# A minibinder for a Bryobacterales DUF433 protein

We start with a helical minibinder of 92 residues that has no settled position on its target, a DUF433 domain-containing protein from Bryobacterales. Every structure and outcome here is computed, and none is measured.

Our target: MASEHVEQREGVYYLPGTRVSLDSIVYAFREGCSPESIREDFEGLTLARVYGAIAFYLDHQADIDAYLAQRKERWAELERQGTSASPDLQARLERARGSVPFPR

Our starting binder: MEEIFTPEDMEELRELAKELVEEFFYADVKSPEEGMRVFARHILNDLGGAAESLLRKFRELNPEFRDLSDEELALVMFFFYPKEMIRLRREQ

This is the structural model for those sequences.
Amino acid sequence: MASEHVEQREGVYYLPGTRVSLDSIVYAFREGCSPESIREDFEGLTLARVYGAIAFYLDHQADIDAYLAQRKERWAELERQGTSASPDLQARLERARGSVPFPR
Amino acid sequence: MEEIFTPEDMEELRELAKELVEEFFYADVKSPEEGMRVFARHILNDLGGAAESLLRKFRELNPEFRDLSDEELALVMFFFYPKEMIRLRREQ
């Protein structure tokens, strides 16, 4: 899908001419952040680009929700494989797990 | 008493968060602190309405972590308890 409000680089949607992914804007929007608050949270964004990204999302919501779900599944696969932390940090994490309970 | 989790450990988690954010959210992350902020927002948003309760319960069980910010604690939970975090998301 083509739009002046998003650009796609190697299968990932970004706000045009920026380093900010569409994912970032959509997740903040879903959290209930205002466009003004979102603009303040991401360096180099104009309010127009934030509104444009939100408008694009709302106009293509089913497609973008599917796109985000696929990326979330890729994220989940990385989680199942475990962290790529340094050997030293891995040892400290394992030691801490024995003494730091997780709720419920 | 030996610290369970040092400031050095926290900084390393911020570096890991930066790497993940660069893979999934930003093309270029400026600092480990920015990486942590973006990553933690994603983690907490993914938990939705459960996020506030989880943070409170975790601090209650682990008083030594009470002074960590929500962002720092999100990193701790993600990297220490990835399977538990996945389970909680599935239960929503």

Each trial makes one or more swaps in the template, meaning the best binder so far.

## Arginine in place of Asp9

We begin in the binder's first helix, where Asp9 has no assignable partner. In the arginine variant, the predicted hold on the target is weaker. Placement remains uncertain, so contacts cannot tell us why. We keep aspartate.

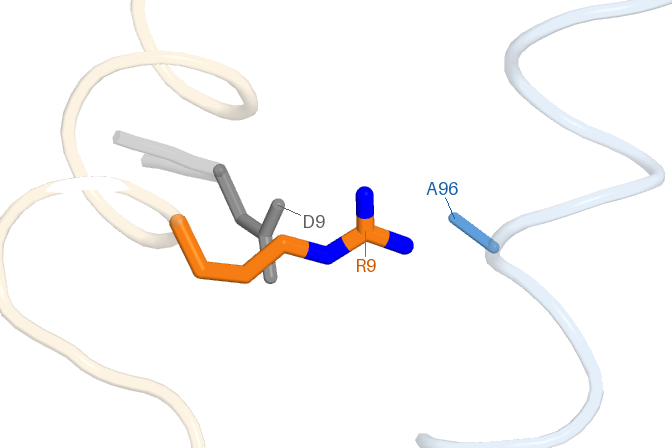
Arginine (orange) in place of Asp9 (gray), with target Ala96 (blue). Dashes in these pictures mark polar contacts in a single prediction; the text counts only contacts that most of the models share.

## Tryptophan in place of Met85

Met85, in the fifth helix, also lacks reliable contacts. With tryptophan, predicted affinity stays about where it was. The larger ring leaves the binder unsettled, and methionine remains.

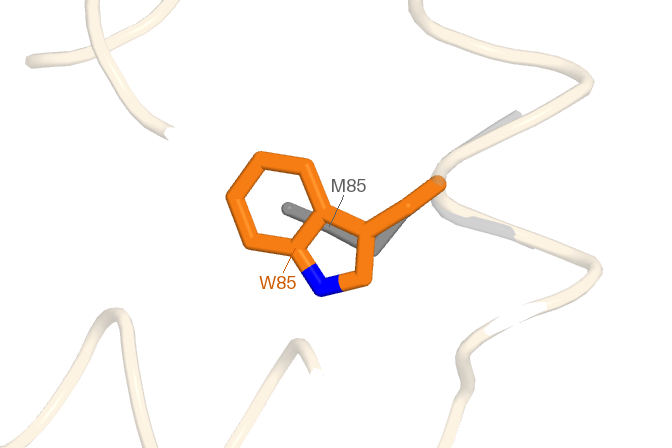
Tryptophan in place of Met85, with no target residue close enough to draw.

## Aspartate in place of Tyr26

Tyr26 sits in a binder loop, its partners unknown. Aspartate seems to enhance modelled affinity. The binder now adopts a definite position, with Asp26 forming a salt bridge to target Arg74. Either the added charge or the removal of a bulky ring could be responsible. This becomes the template.

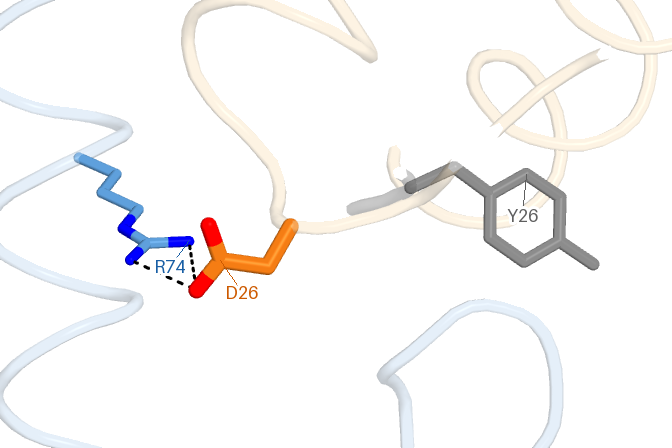
Aspartate in place of Tyr26, with target Arg74.

## Glutamate in place of Lys57

Lys57, in the third helix, rests against target Pro103. After this charge reversal, the complex is expected to form about as readily. Glutamate touches the same proline, suggesting that charge matters little there. Lysine stays.

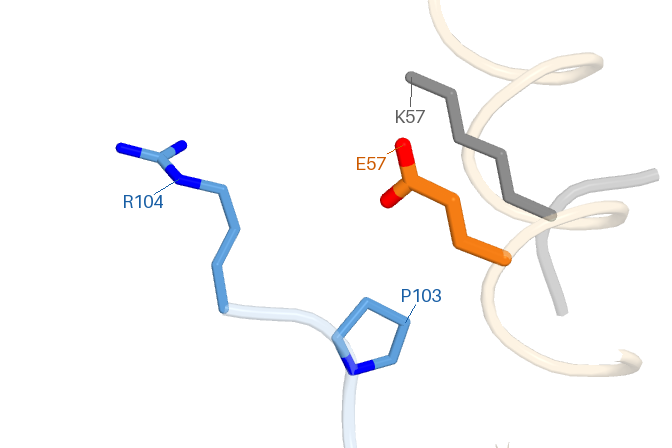
Glutamate in place of Lys57, with target Pro103 and Arg104.

## Leucine in place of Arg90

Arg90, in the fifth helix, makes no lasting contact. Leucine is predicted to benefit binding. It lies against target Lys72, Trp75 and Ala76, with a backbone hydrogen bond to Lys72. A nonpolar side chain probably suits the tryptophan's surroundings better than a charged one. We carry it forward.

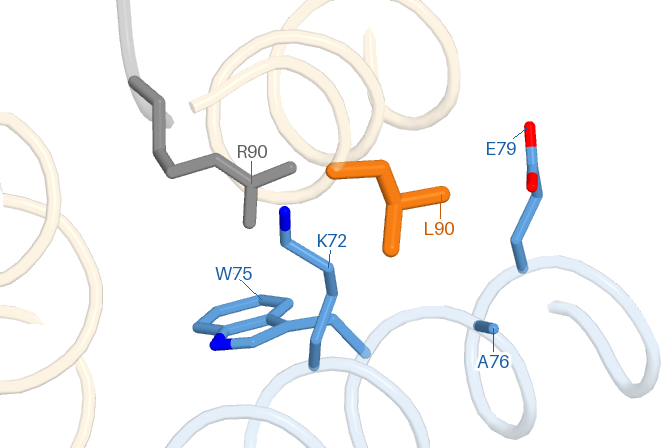
Leucine in place of Arg90, with target Lys72, Trp75, Ala76 and Glu79.

## Alanine, tyrosine and serine in place of Lys57, Phe58 and Phe79

Binder Lys57 touches target Pro103, and neighbouring Phe58 meets target Val100, Phe102 and Pro103. In the binder's fourth helix, Phe79 touches target Thr83. Set against the template, this trio is predicted to underperform by far, and we discard it. The binder loses its defined position. Disrupted hydrophobic packing is plausible, but we cannot blame any single swap.

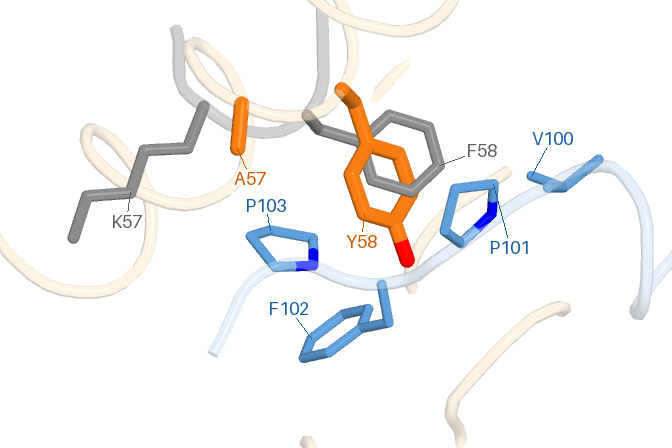
Alanine and tyrosine in place of Lys57 and Phe58, with target Val100 through Pro103.

## Methionine in place of Phe58

Now we change only Phe58, the ring against target Val100, Phe102 and Pro103. In the methionine variant, the predicted hold is weaker. The Val100 contact disappears, although the binder's first helix gains contacts elsewhere. A broad ring may cover this nonpolar patch better than a flexible chain. Phenylalanine stays.

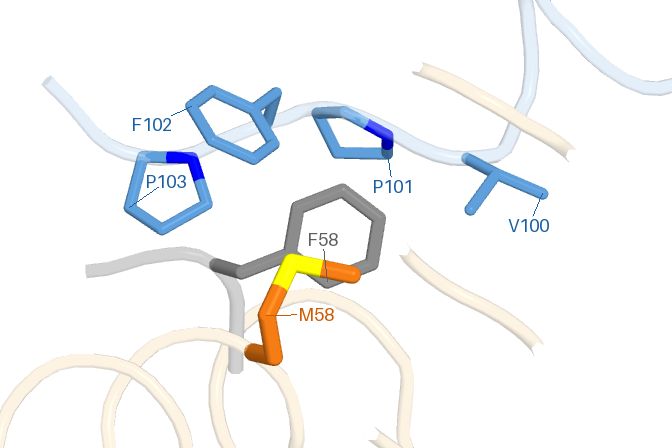
Methionine in place of Phe58, with target Val100 through Pro103.

## Glycine and isoleucine in place of Asp26 and Arg89

Binder Asp26 pairs with target Arg74, while Arg89, in the fifth helix, leans on target Trp75. With both swaps, computed affinity rises, giving us a new template. Glycine gives up the salt bridge, isoleucine keeps the Trp75 contact, and binder Ile43 joins it there. Better nonpolar packing may be the reason, though this trial cannot separate the swaps.

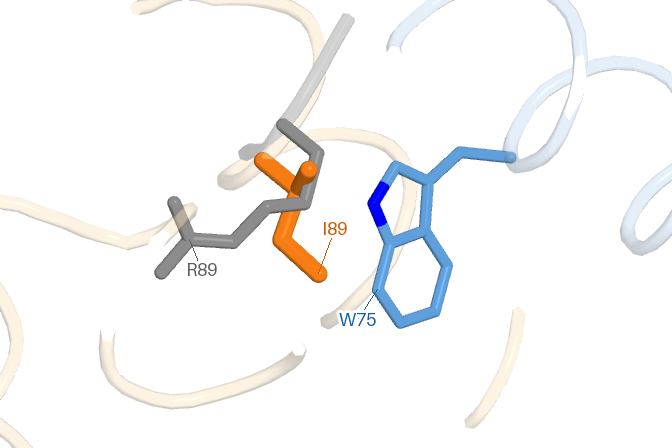
Isoleucine in place of Arg89, with target Trp75.

## Glutamate and leucine in place of Phe78 and Glu84

Phe78, in the fourth helix, contacts target Trp75 and Leu78, while Glu84, in the fifth, contacts target Phe102. Together the swaps seem to diminish predicted affinity sharply, and we drop them. No reliable placement survives. Putting a charge into a hydrophobic patch could be costly, but neither swap is tested alone.

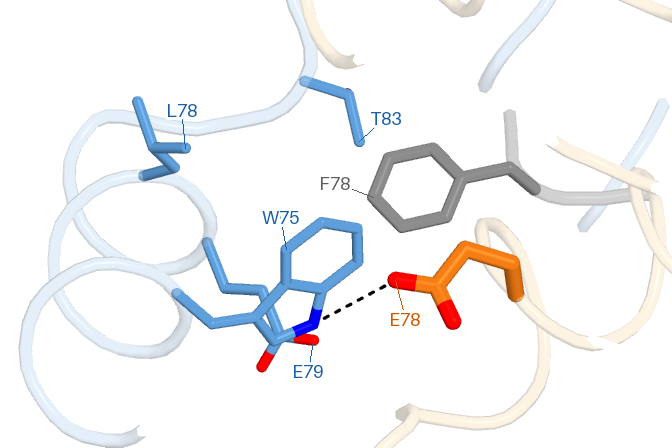
Glutamate in place of Phe78, with target Trp75, Leu78, Glu79 and Thr83.

## Aspartate in place of Gly26

The binder's loop glycine has no consistent partner. With aspartate restored, the modelled complex forms about as readily, so glycine stays. The salt bridge to target Arg74 returns but apparently adds little. This points to Ile89 as the source of the earlier paired gain.

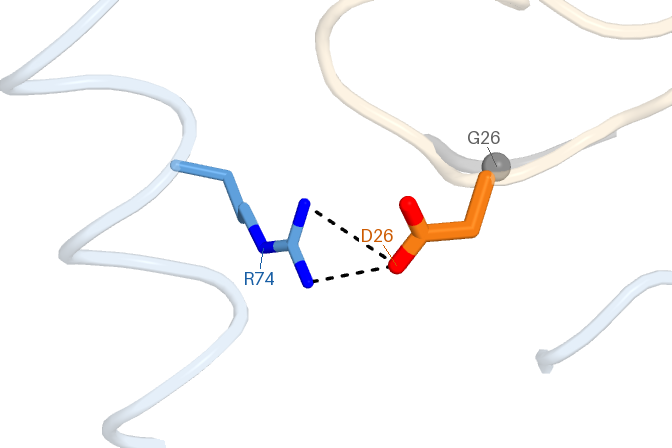
Aspartate in place of Gly26, with target Arg74.

## Leucine in place of Phe80

Phe80, in a binder loop, nestles among target Leu93, Ala96, Arg97 and Val100. Leucine is expected to be roughly neutral for binding. It loses the packing against Arg97 but keeps a backbone hydrogen bond there and the other contacts, so aromaticity seems dispensable. The template stands.

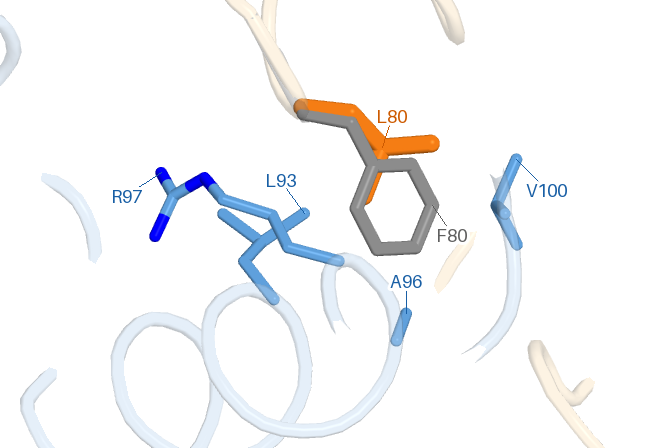
Leucine in place of Phe80, with target Leu93, Ala96, Arg97 and Val100.

## Asparagine in place of Glu19

Glu19, in the first helix, only grazes target Ser84. The asparagine variant is predicted to roughly match the template. It finds no steady partner, which suggests a peripheral position. We keep glutamate.

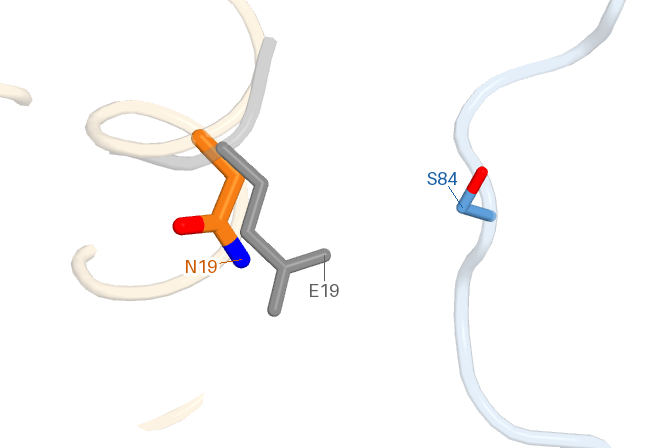
Asparagine in place of Glu19, with target Ser84.

## Glutamate in place of Lys57, on the current template

Binder Lys57 still rests on target Pro103. In the glutamate variant, the predicted hold is essentially unchanged. The proline contact again survives, presumably because either side chain's carbon stem can supply it. Lysine remains.

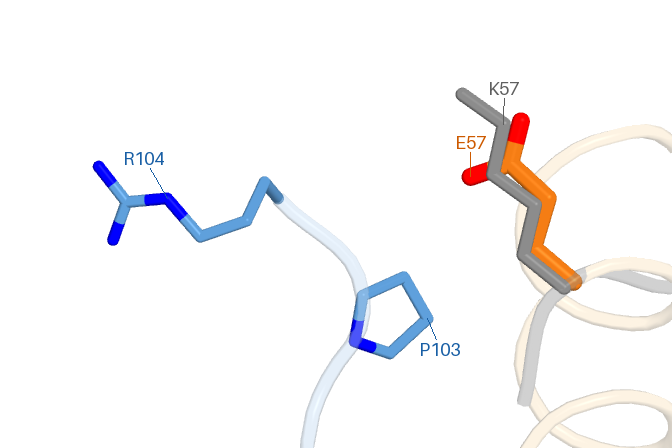
Glutamate in place of Lys57, with target Pro103 and Arg104.

## Methionine, aspartate and leucine in place of Leu13, Gly26 and Phe80

In the binder, first-helix Leu13 brushes target Leu89, Gly26 lacks a partner, and Phe80 occupies the patch around target Leu93. With all three swaps, predicted affinity rises, and we adopt them. Met13 and binder Asp9 now press against Leu89, Asp26 has no steady contact, and Leu80 retains most of its patch. Methionine's longer reach may help, since the other swaps were individually neutral, but the gain could require the combination.

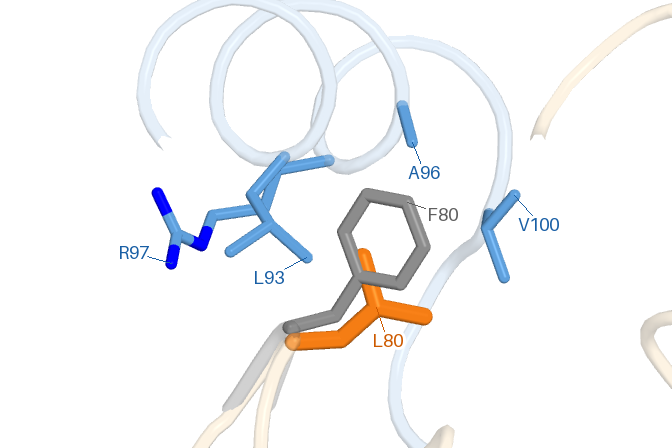
Leucine in place of Phe80, with target Leu93, Ala96, Arg97 and Val100.

## Alanine in place of Glu34

Glu34, in the second helix, lies near another negative charge, target Glu10. Alanine seems to enhance computed affinity greatly. It sits against target Asp41, and binder Glu22 and Glu23 gain backbone hydrogen bonds to target Arg19 and Arg74, respectively, while some second-helix contacts disappear. Relieving the repulsion probably lets the interface resettle. Alanine joins the template.

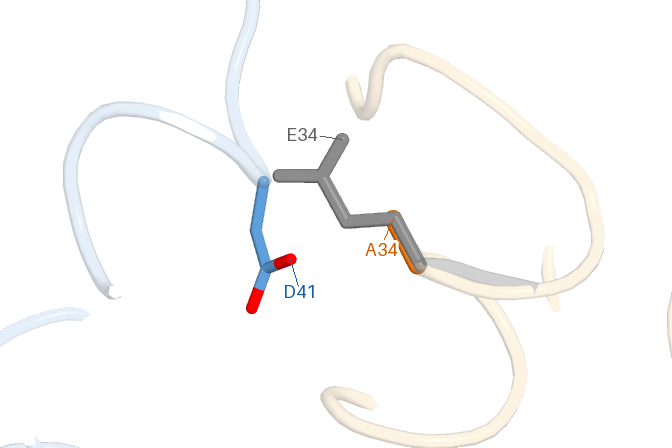
Alanine in place of Glu34, with target Asp41.

## Glutamine in place of Thr6

Thr6, in a loop near the binder's beginning, skims target Arg92. With glutamine, the complex is expected to form about as readily. The contact remains marginal, so the extra length apparently offers little. Threonine stays.

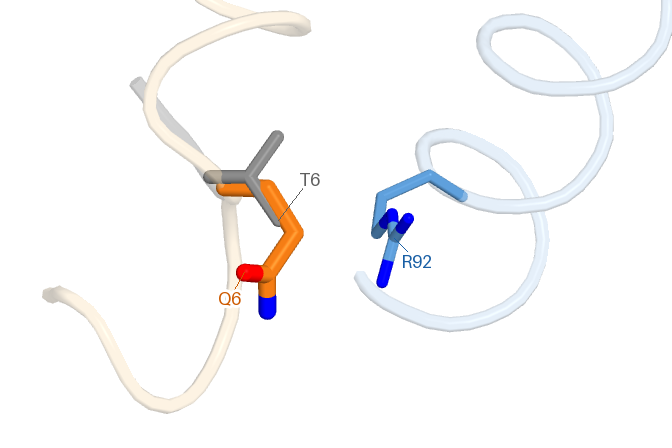
Glutamine in place of Thr6, with target Arg92.

## Alanine in place of Leu20

Leu20, in the first helix, lies against target Leu78. Alanine is predicted to be about neutral for binding. It scarcely reaches Leu78, but binder Phe39 picks up that contact, perhaps compensating. We keep leucine.

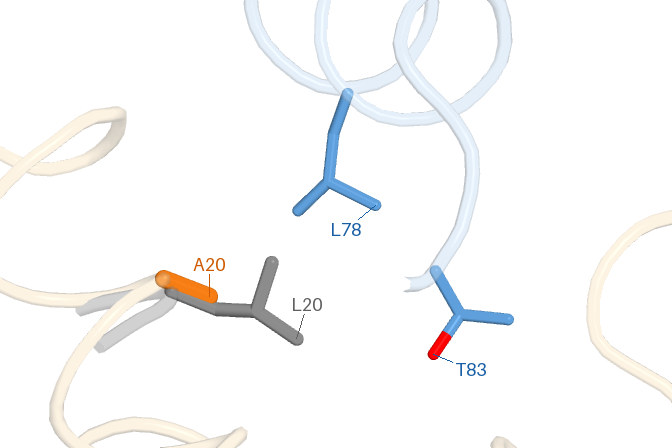
Alanine in place of Leu20, with target Leu78 and Thr83.

## What this target wants

The best design is the template that emerges from alanine in place of Glu34. It also carries Met13, Asp26, Leu80, Ile89 and Leu90, and ranks far above the start, with a confidently predicted interface.

Its sequence: MEEIFTPEDMEEMRELAKELVEEFFDADVKSPEAGMRVFARHILNDLGGAAESLLRKFRELNPEFRDLSDEELALVMFFLYPKEMIRLILEQ

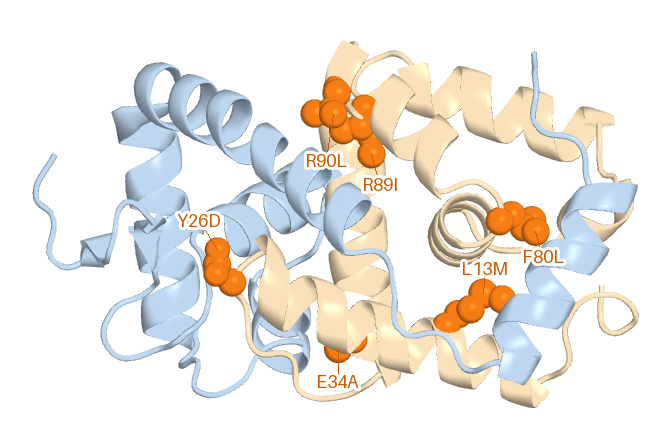
The final complex, target pale blue and binder pale orange, with side chains that differ from the start as orange spheres.

The predictions favor nonpolar cover over three target patches. Binder Phe78, Ile89 and Leu90 gather around target Trp75. Binder Met13 and Leu80 meet the stretch bearing target Leu89 and Leu93. Binder Phe58 covers target Val100 and Pro103. Phenylalanine is preferred to methionine at binder position 58, whereas leucine suffices at 80.

They also favor small, uncharged alanine at binder position 34, near the target's acidic residues, and aspartate or glycine at 26. In the final model, Asp26 pairs with target Arg19 and Arg71. Binder positions 6, 19, 20 and 57 tolerate the single swaps tried.

What the predictions disfavor in the binder is glutamate at 34, tyrosine at 26, and arginine at 90 and probably 89. Arginine at 9 also fares worse, though only tested in an unsettled design. Finally, be wary of polar replacements for Phe58, Phe78 and Phe79, since both combinations containing them sharply weaken predicted binding.